# Shaping an antibody Fv against AcpK

The target is the polyketide biosynthesis acyl-carrier-protein AcpK of Bacillus subtilis.

Target sequence: MDKQRIFEVLITNICEVLPELDGHRFEPEDQLVELGADSVDRAEIITMVLEDLSLKIPRIELSGVKNIGELAEVLYDKVQSA

Starting Fv, with heavy (HC) and light (LC) chains each numbered sequentially: VH: QVQLQESGPGLVKPSETLSLTCTVSGSSLSLLQIHWVRQPPGKGLEGLGVISTRGNTYYNSALMSRVTISKDNSKSQVSLKMSSLTAADTAVYYCARYELPYALGVWGQGTTVTVSS VL: DIQMTQSPSSLSASLGDRVTISCSASQGIDDNLNWYQQKPDGTVKLLIYYASDLHSGVPSRFSGSGSGTDYTLTISSLQPEDIATYYCQQARSRSVTFGGGTKLEIK

Predicted structure:
């Protein structure tokens, strides 16, 4: 699974949790907080993405990312290591 | 590469239920959003609905009372069912994969359905 | 559902001509406008997404422009392989809708 597919999985789940973002053009620099995701939304998005990628890692390993591009990079690295 | 192939009956009688299958290869269906689109003879493309990665469905309003989309991830199949067929439902039926950048980037070849007595 | 109005319904042009096709939405769609090419054999391919971005492998003679409710597909120099029917499509909502199509022929 390449980086583009990882980014698509992330975006799909963002839009499942925040359907008002349907049609938003996502950029790697976008931040979930700035897109309107509260802490519950962000946790739900992460949980759903980890399930889709079959990743069994603690959410803390995804903390500290600045934007959705960095999140996709970390997820990509974890998928390659699995 | 993701590939889509529609299959189903070529001829169906009025008032019956249409059943079509879209078979997906080259990726896990659990990661894909699949649209159904049709085209009556000599007419344009008409969206029917979509099934999300999570199995949620969204239908175009004109047909939502007659259309059901479902999927079986283990078989890599998306199903379209349409009840109460009339001659107006004669069309080529396509399935298509929604992809970034926010469009239907992969289409099946289409399957022709004729509704006739 | 968002209605898409496409014009003209058919168009005949000479090789090398600049061709424009118009598409109008019943409400603002925030550049969520795609263009598709359907060859005579029924094959459908994505050309333009998000109003103006070229899909991979699409020749640079194709371009898209517009905003709000009004969008345009342009072919800068018509080629023989461009004989097709062209459709616009909004993706602002998950119940996507298409324009009525523009059948393009070479005279």
């Amino acid at each position: 699974m390449d980086k583009q597919r990882i980014f698509e999985v992330l975006i799909t789940n963002i839009c499942e949790v925040l359907p008002e973002l349907d049609g938003h053009r996502f950029e790697p620099e976008d931040q979930l907080v700035e897109l309107g995701a509260d802490s519950v939304d962000r946790a739900e998005i992460i949980t759903m993405v980890l399930e889709d990628l079959s990743l069994k890692i603690p959410r803390i390993e995804l903390s500290g990312v600045k934007n959705i591009g960095e999140l996709a990079e970390v997820l990509y690295d974890k998928v390659q290591s699995a | 590469q993701v590939q889509l192939q529609e299959s189903g009956p070529g001829l169906v009688k009025p008032s019956e239920t249409l059943s079509l299958t879209c078979t997906v290869s080259g990726s896990s269906l659990s990661l894909l959003q699949i649209h159904w689109v049709r085209q009556p003879p000599g007419k344009g493309l008409e969206g029917l609905g979509v099934i999300s990665t999570r199995g949620n469905t969204y239908y175009n309003s004109a047909l939502m009372s007659r259309v059901t989309i479902s999927k079986d991830n283990s078989k890599s199949q998306v199903s379209l069912k349409m009840s109460s067929l009339t001659a107006a439902d004669t069309a080529v039926y396509y399935c298509a994969r929604y992809e970034l950048p926010y469009a239907l980037g992969v289409w099946g070849q289409g399957t022709t359905v004729t509704v006739s007595s | 559902d968002i209605q898409m109005t496409q014009s003209p319904s058919s168009l005949s042009a000479s090789l090398g001509d600049r061709v424009t096709i118009s598409c109008s939405a019943s409400q603002g769609i925030d550049d969520n406008l795609n263009w598709y090419q359907q060859k005579p054999d029924g094959t459908v391919k994505l050309l333009i997404y998000y109003a103006s971005d070229l899909h991979s492998g699409v020749p640079s003679r194709f371009s898209g422009s517009g905003s709000g409710t009004d969008y345009t597909l342009t072919i800068s120099s018509l080629q023989p392989e461009d004989i097709a029917t062209y459709y616009c499509q909004q993706a602002r909502s998950r119940s996507v809708t298409f324009g009525g199509g523009t059948k393009l022929e070479i005279k």

All structures and binding changes here are computed, not measured, and reflect how a predictive model rates each variant's interface.

## The heavy-chain loops and their light-chain partners

Swap in HC p.Gln33Arg + p.Leu100Ile and the Fv ends up a stronger predicted binder. HC Gln33 only grazes target Thr12, whereas the longer, positive arginine forms a salt bridge with target Asp22. HC Ile100 rests against target Glu8 and Ile11, as leucine does. Salt bridges from HC Arg54 to target Glu51 and from LC Arg94 to target Glu16 disappear, while HC Thr53 gains a hydrogen bond to that Glu16. Neither substitution is tested alone, and both enter the template, the best design so far.

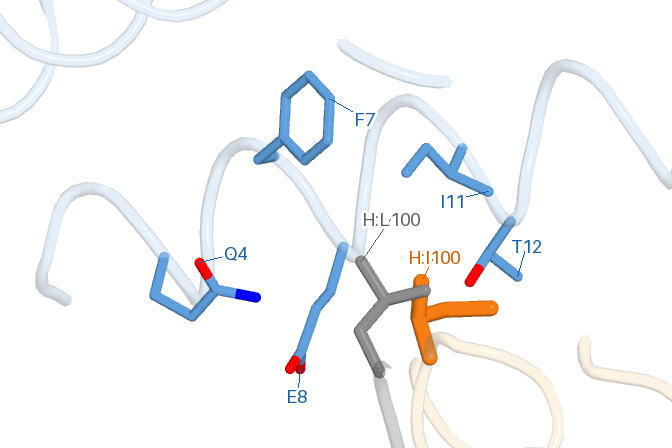
HC p.Leu100Ile, with the old side chain gray and the new one orange, beside target Phe7, Glu8 and Ile11 in blue. Each close-up shows one of several predicted models, with close polar atoms joined by dashes; the description keeps to bonds found in a majority of the models.

For HC p.Thr53Ser + LC p.Asn32Tyr, the predicted consequence is a large loss of binding. In the template, HC Thr53 touches target Thr12 and hydrogen-bonds to target Glu16, while LC Asn32 bonds to the backbone of target Gly23. The mutant cannot be placed reliably, so threonine's missing methyl group and tyrosine's bulk are only possible causes.

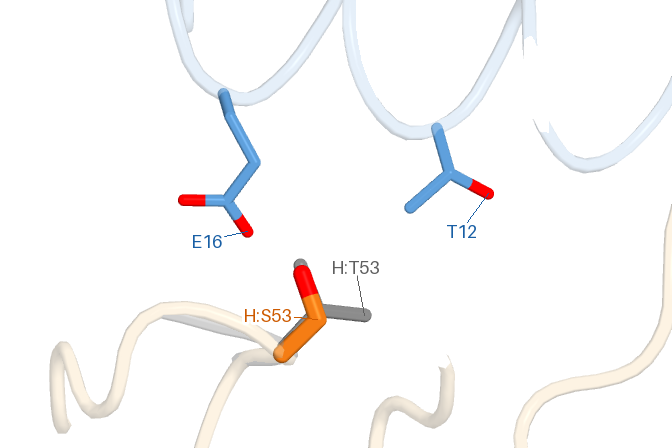
HC p.Thr53Ser, overlaid on the template's pose, with target Thr12 and Glu16.

HC p.Leu31Pro + p.Thr53Asp + p.Tyr102Asp is predicted to make the Fv a much looser binder than the template. The original side chains lie against target Asp52, Thr12 and Phe26, respectively. No dependable complex emerges. Aspartate at HC 53 may repel its neighbor, target Glu16, while proline could distort CDR-H1 and CDR-H3 loses an aromatic ring.

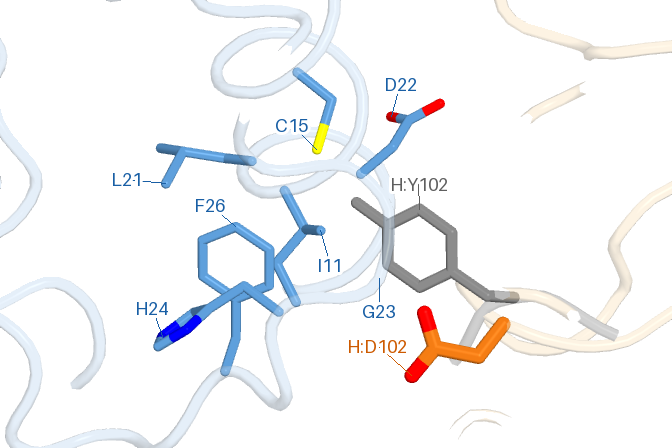
HC p.Tyr102Asp, overlaid on the template's pose, with target Ile11, His24 and Phe26.

With HC p.Arg33Glu + LC p.Arg92Lys, the Fv is expected to bind far less tightly. Both template arginines engage target Asp22, HC Arg33 through a salt bridge and LC Arg92 through a hydrogen bond to its backbone. The mutant's geometry is uncertain, but glutamate would face a like charge, and lysine lacks arginine's broad array of hydrogen-bond donors.

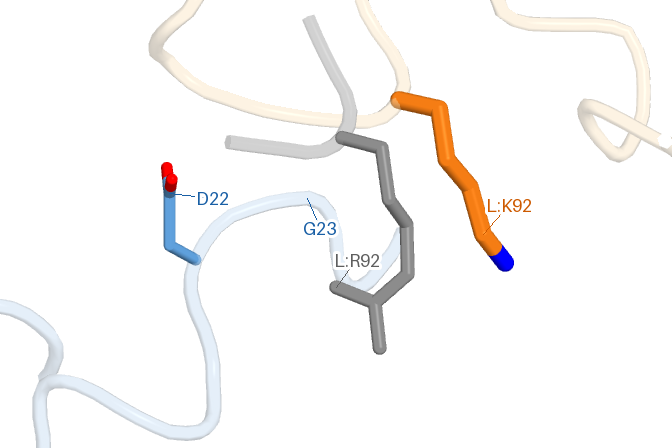
LC p.Arg92Lys with target Asp22 and Gly23.

Swap in HC p.Ile100Phe + LC p.Asn32Tyr and predicted binding ends up much weaker. HC Ile100 fits against target Glu8 and Ile11, and LC Asn32 sits close to target Gly23. Aromatic rings may crowd either site, though no trustworthy pose shows this. LC Tyr32 now features in two large losses, neither time alone.

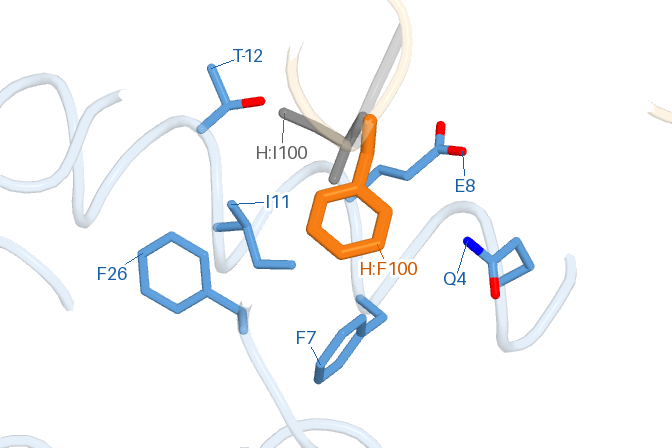
HC p.Ile100Phe, overlaid on the template's pose, with target Phe7, Glu8 and Ile11.

HC p.Leu31Gln + LC p.Asn32Ser brings a large computed loss in complex formation. In the template, HC Leu31 leans on target Asp52 and LC Asn32 reaches the backbone of target Gly23. Glutamine may pack less well, and serine may be too short for that hydrogen bond, but the mutant's placement is too doubtful to tell.

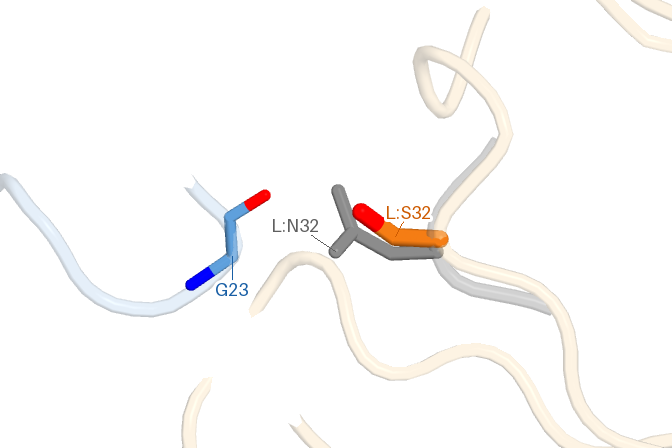
LC p.Asn32Ser, overlaid on the template's pose, with target Gly23.

## CDR-H3 and the target's first helix

HC p.Ser52Thr + p.Glu99Asn + p.Pro101Met is predicted to make the Fv a much tighter binder than the template. HC Glu99 and Pro101 have no lasting target contacts. In their place, HC Asn99 hydrogen-bonds to target Glu8, and HC Met101 lies across target Phe7, Glu8 and Ile11. HC Thr52 keeps serine's bond to target Glu16, and HC Tyr102 gains one to target Gln4.

A neutral amide plausibly suits an acidic neighbor better than glutamate does, and flexible methionine can cover the helix's hydrophobic patch. The contributions cannot be separated, and all three substitutions pass into the template.

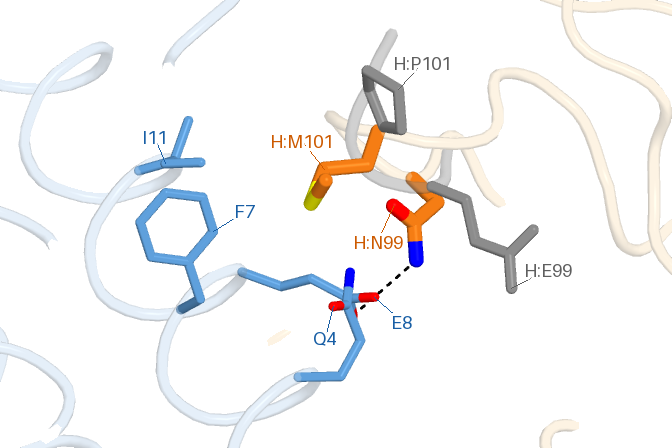
HC p.Glu99Asn + p.Pro101Met with target Gln4, Phe7, Glu8 and Ile11.

## The target loop from Asp22 to Arg25

With HC p.Arg33Asn + LC p.Tyr50Asn, the Fv is expected to bind much less tightly. The template pairs HC Arg33 with target Asp22 and sets LC Tyr50 against target Arg25. The mutant finds no convincing pose, perhaps because short, neutral asparagine supplies neither the charge of one nor the broad ring of the other.

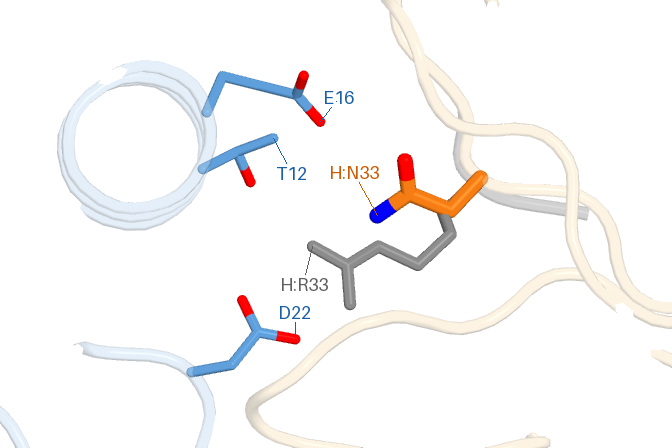
HC p.Arg33Asn, overlaid on the template's pose, with target Thr12, Glu16 and Asp22.

Swap in HC p.Arg33Lys + LC p.Tyr50Leu + LC p.Arg92His and the modelled Fv ends up a far weaker binder. It docks differently. HC Lys33 and LC His92 lose the arginines' hold on target Asp22, and LC Leu50 merely brushes target Met1 instead of meeting target Arg25. In this combination, a positive charge at HC 33 is not enough to keep the salt bridge.

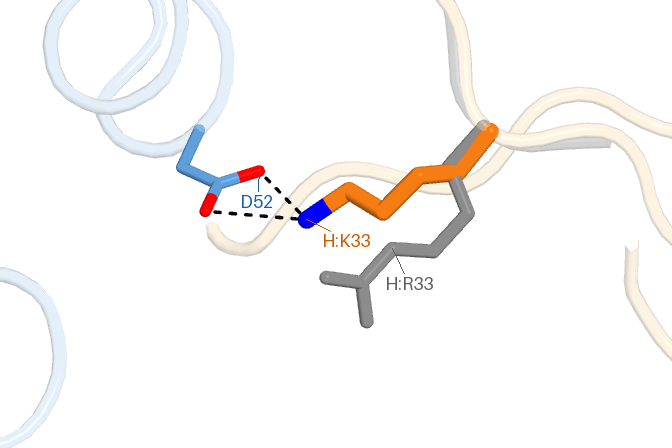
HC p.Arg33Lys with target Asp52, the template overlaid on the mutant's pose.

For LC p.Asn32Asp + p.Tyr50Asp, the predicted consequence is a steep loss of binding. Although aspartate could in principle pair with target Arg25, no reliable complex appears. Losing the ring against that arginine may be costly. At LC 32, aspartate also cannot donate a hydrogen bond to the backbone of target Gly23, as asparagine can.

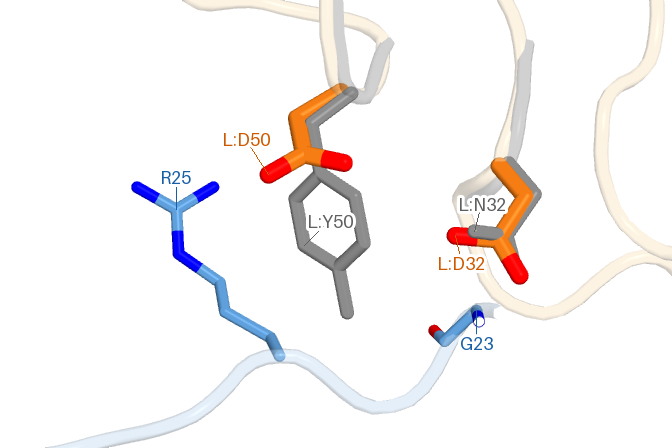
LC p.Asn32Asp + p.Tyr50Asp, overlaid on the template's pose, with target Gly23 and Arg25.

## CDR-H3 and the surrounding loops

HC p.Ile100Val + LC p.Tyr50Leu is predicted to make the Fv a looser binder than the template. The Fv shifts, and neither smaller side chain holds a steady contact, so their packing against target Ile11 and Arg25, respectively, is gone. HC Thr53 gains a bond from its backbone to target Glu16, which apparently does not compensate.

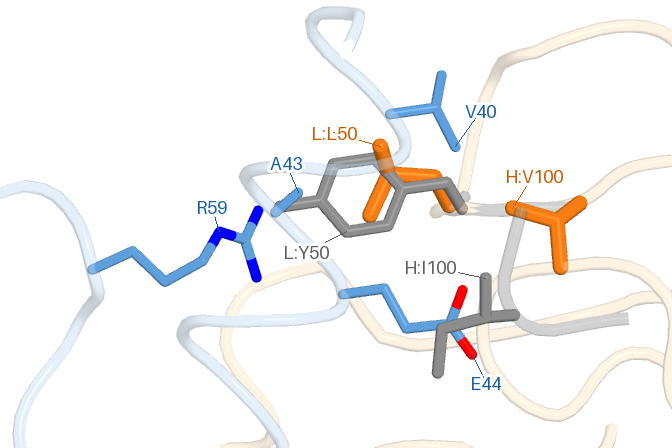
HC p.Ile100Val + LC p.Tyr50Leu with target Val40, Ala43, Glu44 and Arg59, the template overlaid on the mutant's pose.

With HC p.Thr52Gly + p.Ile100Leu, the Fv is expected to bind far less tightly. Glycine has no hydroxyl and loses the bond to target Glu16. HC Leu100 extends beyond target Ile11 to Thr12, Cys15 and Asp22, while LC Arg92 loses its bond to that aspartate's backbone. HC Arg54 regains its salt bridge with target Glu51, but the lost hydrogen bonds may outweigh the added contacts.

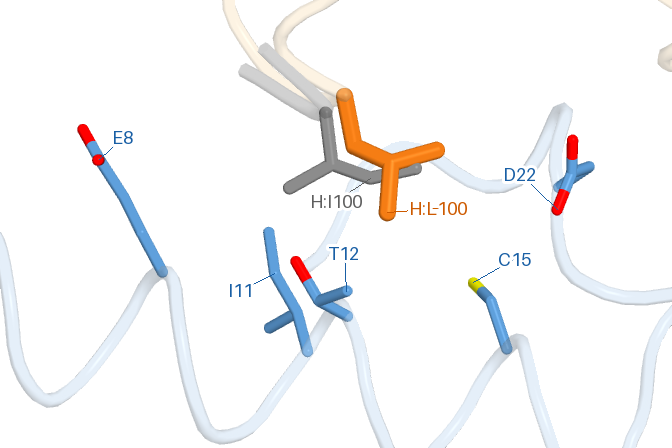
HC p.Ile100Leu with target Ile11, Thr12, Cys15 and Asp22.

Swap in HC p.Ala103Gly + LC p.Asp30Ser and the Fv ends up a stronger predicted binder. Neither position steadily touches the target before or after, so their own contacts do not explain the gain. HC Ile100 does recover packing against target Glu8. Glycine might let CDR-H3 settle, and removing a negative charge might suit this acidic target. This mutant becomes the template.

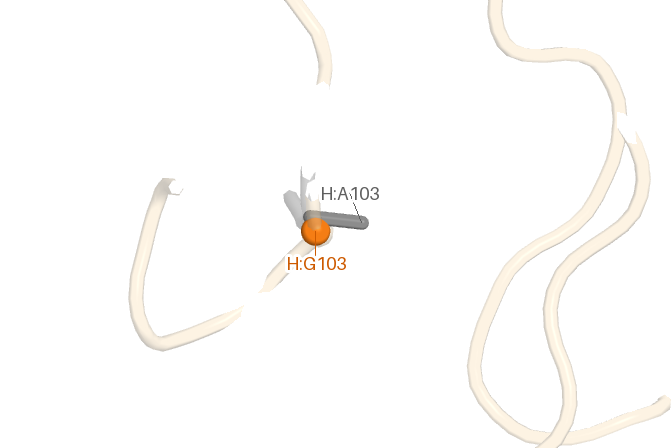
HC p.Ala103Gly, with no target residue near enough to draw.

HC p.Asn99Arg + p.Tyr102Glu brings a large computed loss in complex formation. The template's hydrogen bonds from these positions to target Glu8 and Gln4 both vanish. In a different pose, HC Arg99 bonds to target Ser54 and HC Glu102 has no stable partner. Introducing an opposite charge near target Glu8 thus does not guarantee a salt bridge.

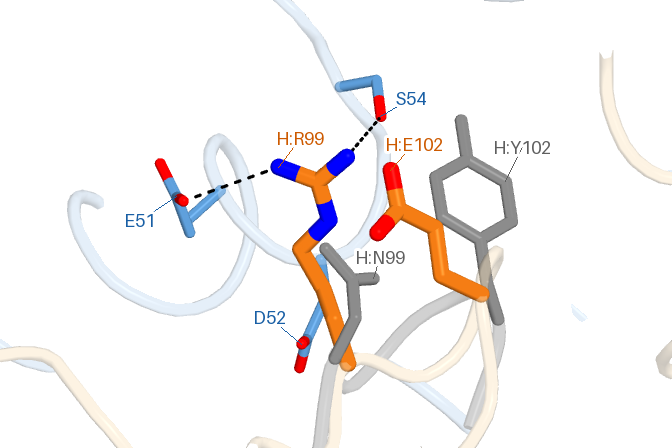
HC p.Asn99Arg + p.Tyr102Glu with target Glu51, Asp52 and Ser54, the template overlaid on the mutant's pose.

HC p.Arg33Gln + p.Ile100Leu is predicted to make the Fv a much looser binder than the template. Both starting residues return, and no credible pose results. Glutamine cannot form the salt bridge to target Asp22, and leucine's different branching may alter the fit at target Glu8 and Ile11. The pair seems to matter even after the other improvements.

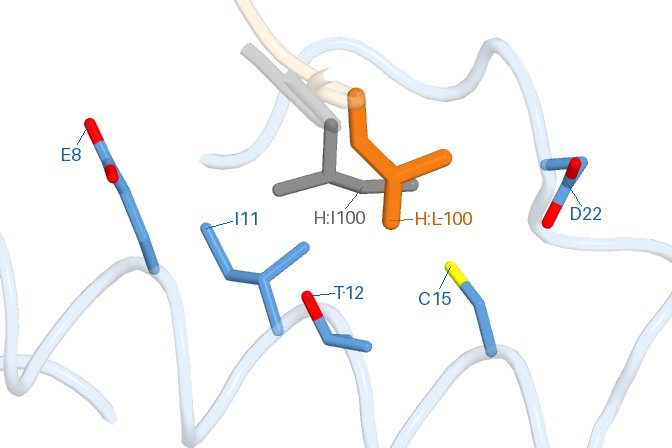
HC p.Ile100Leu, overlaid on the template's pose, with target Glu8, Ile11 and Asp22.

With HC p.Thr53Tyr + p.Asn99Lys, the Fv is expected to bind less tightly. It adopts another pose. HC 53 leaves target Thr12, its tyrosine bonding to target Asn13 and covering target Glu16, Val17, Glu44 and Met48. HC 99 exchanges target Glu8 for Asp52 and Ser54. Lysine, like arginine, may be too long here for the original arrangement, though neither is tested alone.

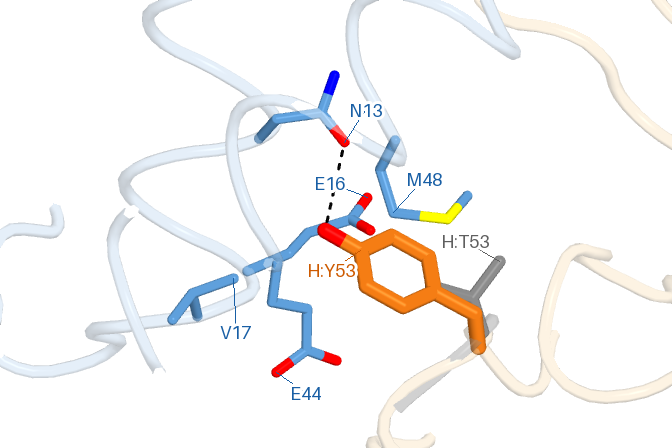
HC p.Thr53Tyr with target Asn13, Glu16, Val17, Glu44 and Met48, the template overlaid on the mutant's pose.

Swap in HC p.Leu32Gln + p.Met101Leu and the Fv is predicted to bind about as well as the template. HC 32 only skims target Arg5 either way. HC Leu101 keeps methionine's contacts with target Phe7 and Glu8 and adds Ile11, while HC Thr52 gains packing against target Glu16. The patch appears to accept either hydrophobic side chain, and the template stays unchanged.

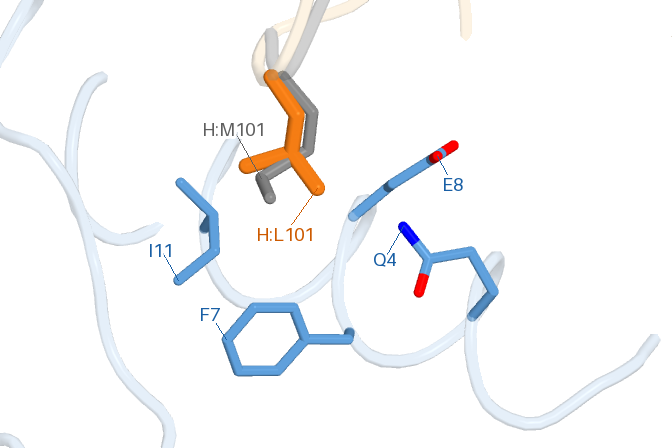
HC p.Met101Leu with target Phe7, Glu8 and Ile11.

For HC p.Asn99Asp + LC p.Asp53Leu, the predicted consequence is a large loss of binding. At HC 99, a hydrogen bond to target Glu8 gives way to neighboring negative charges. At LC 53, a salt bridge to target Arg25 dwindles to a glancing touch. HC Ile100 also loses target Glu8, while HC Thr53 gains a bond to target Glu16. Poorer charge matching plausibly explains the result.

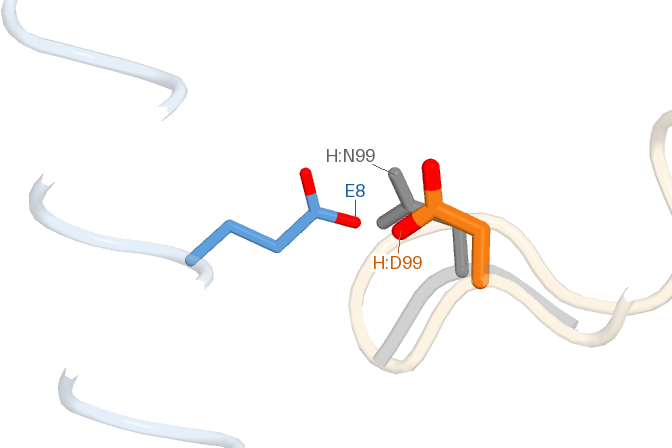
HC p.Asn99Asp with target Glu8.

## The interface as a whole

The best design carries HC p.Gln33Arg + p.Ser52Thr + p.Glu99Asn + p.Leu100Ile + p.Pro101Met + p.Ala103Gly and LC p.Asp30Ser. It is predicted to bind far better than the starting Fv, through a confidently modelled interface.

Final sequence: VH: QVQLQESGPGLVKPSETLSLTCTVSGSSLSLLRIHWVRQPPGKGLEGLGVITTRGNTYYNSALMSRVTISKDNSKSQVSLKMSSLTAADTAVYYCARYNIMYGLGVWGQGTTVTVSS VL: DIQMTQSPSSLSASLGDRVTISCSASQGISDNLNWYQQKPDGTVKLLIYYASDLHSGVPSRFSGSGSGTDYTLTISSLQPEDIATYYCQQARSRSVTFGGGTKLEIK

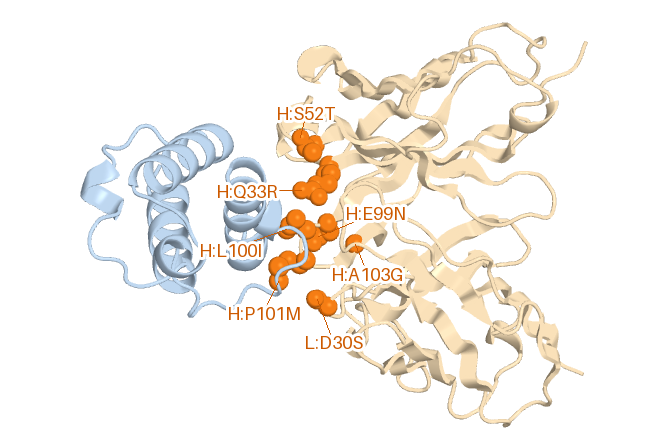
The final complex, with AcpK pale blue, the Fv pale orange and the substituted side chains as orange spheres.

Along the target's first helix, the predictions favor a neutral amide at HC 99 for target Glu8, isoleucine at HC 100, and methionine or leucine at HC 101 over the hydrophobic patch. HC Tyr102 bonds to target Gln4. Small hydroxyl-bearing side chains suit CDR-H2, with threonine at HC 52 and 53 meeting target Glu16 and Thr12.

At the target's loop, they favor arginines at HC 33 and LC 92 for target Asp22, asparagine at LC 32 for the target Gly23 backbone, and LC Tyr50 with LC Asp53 for target Arg25. HC Arg54, HC Asn56 and LC Arg94 also make polar contacts but are never varied.

Because every mutant combines substitutions, these preferences remain inferences. On that footing, the predictions favor avoiding acidic side chains opposite target Glu8, Glu16 and Asp22, long basic ones at HC 99, and aromatic rings at HC 53, HC 100 or LC 32.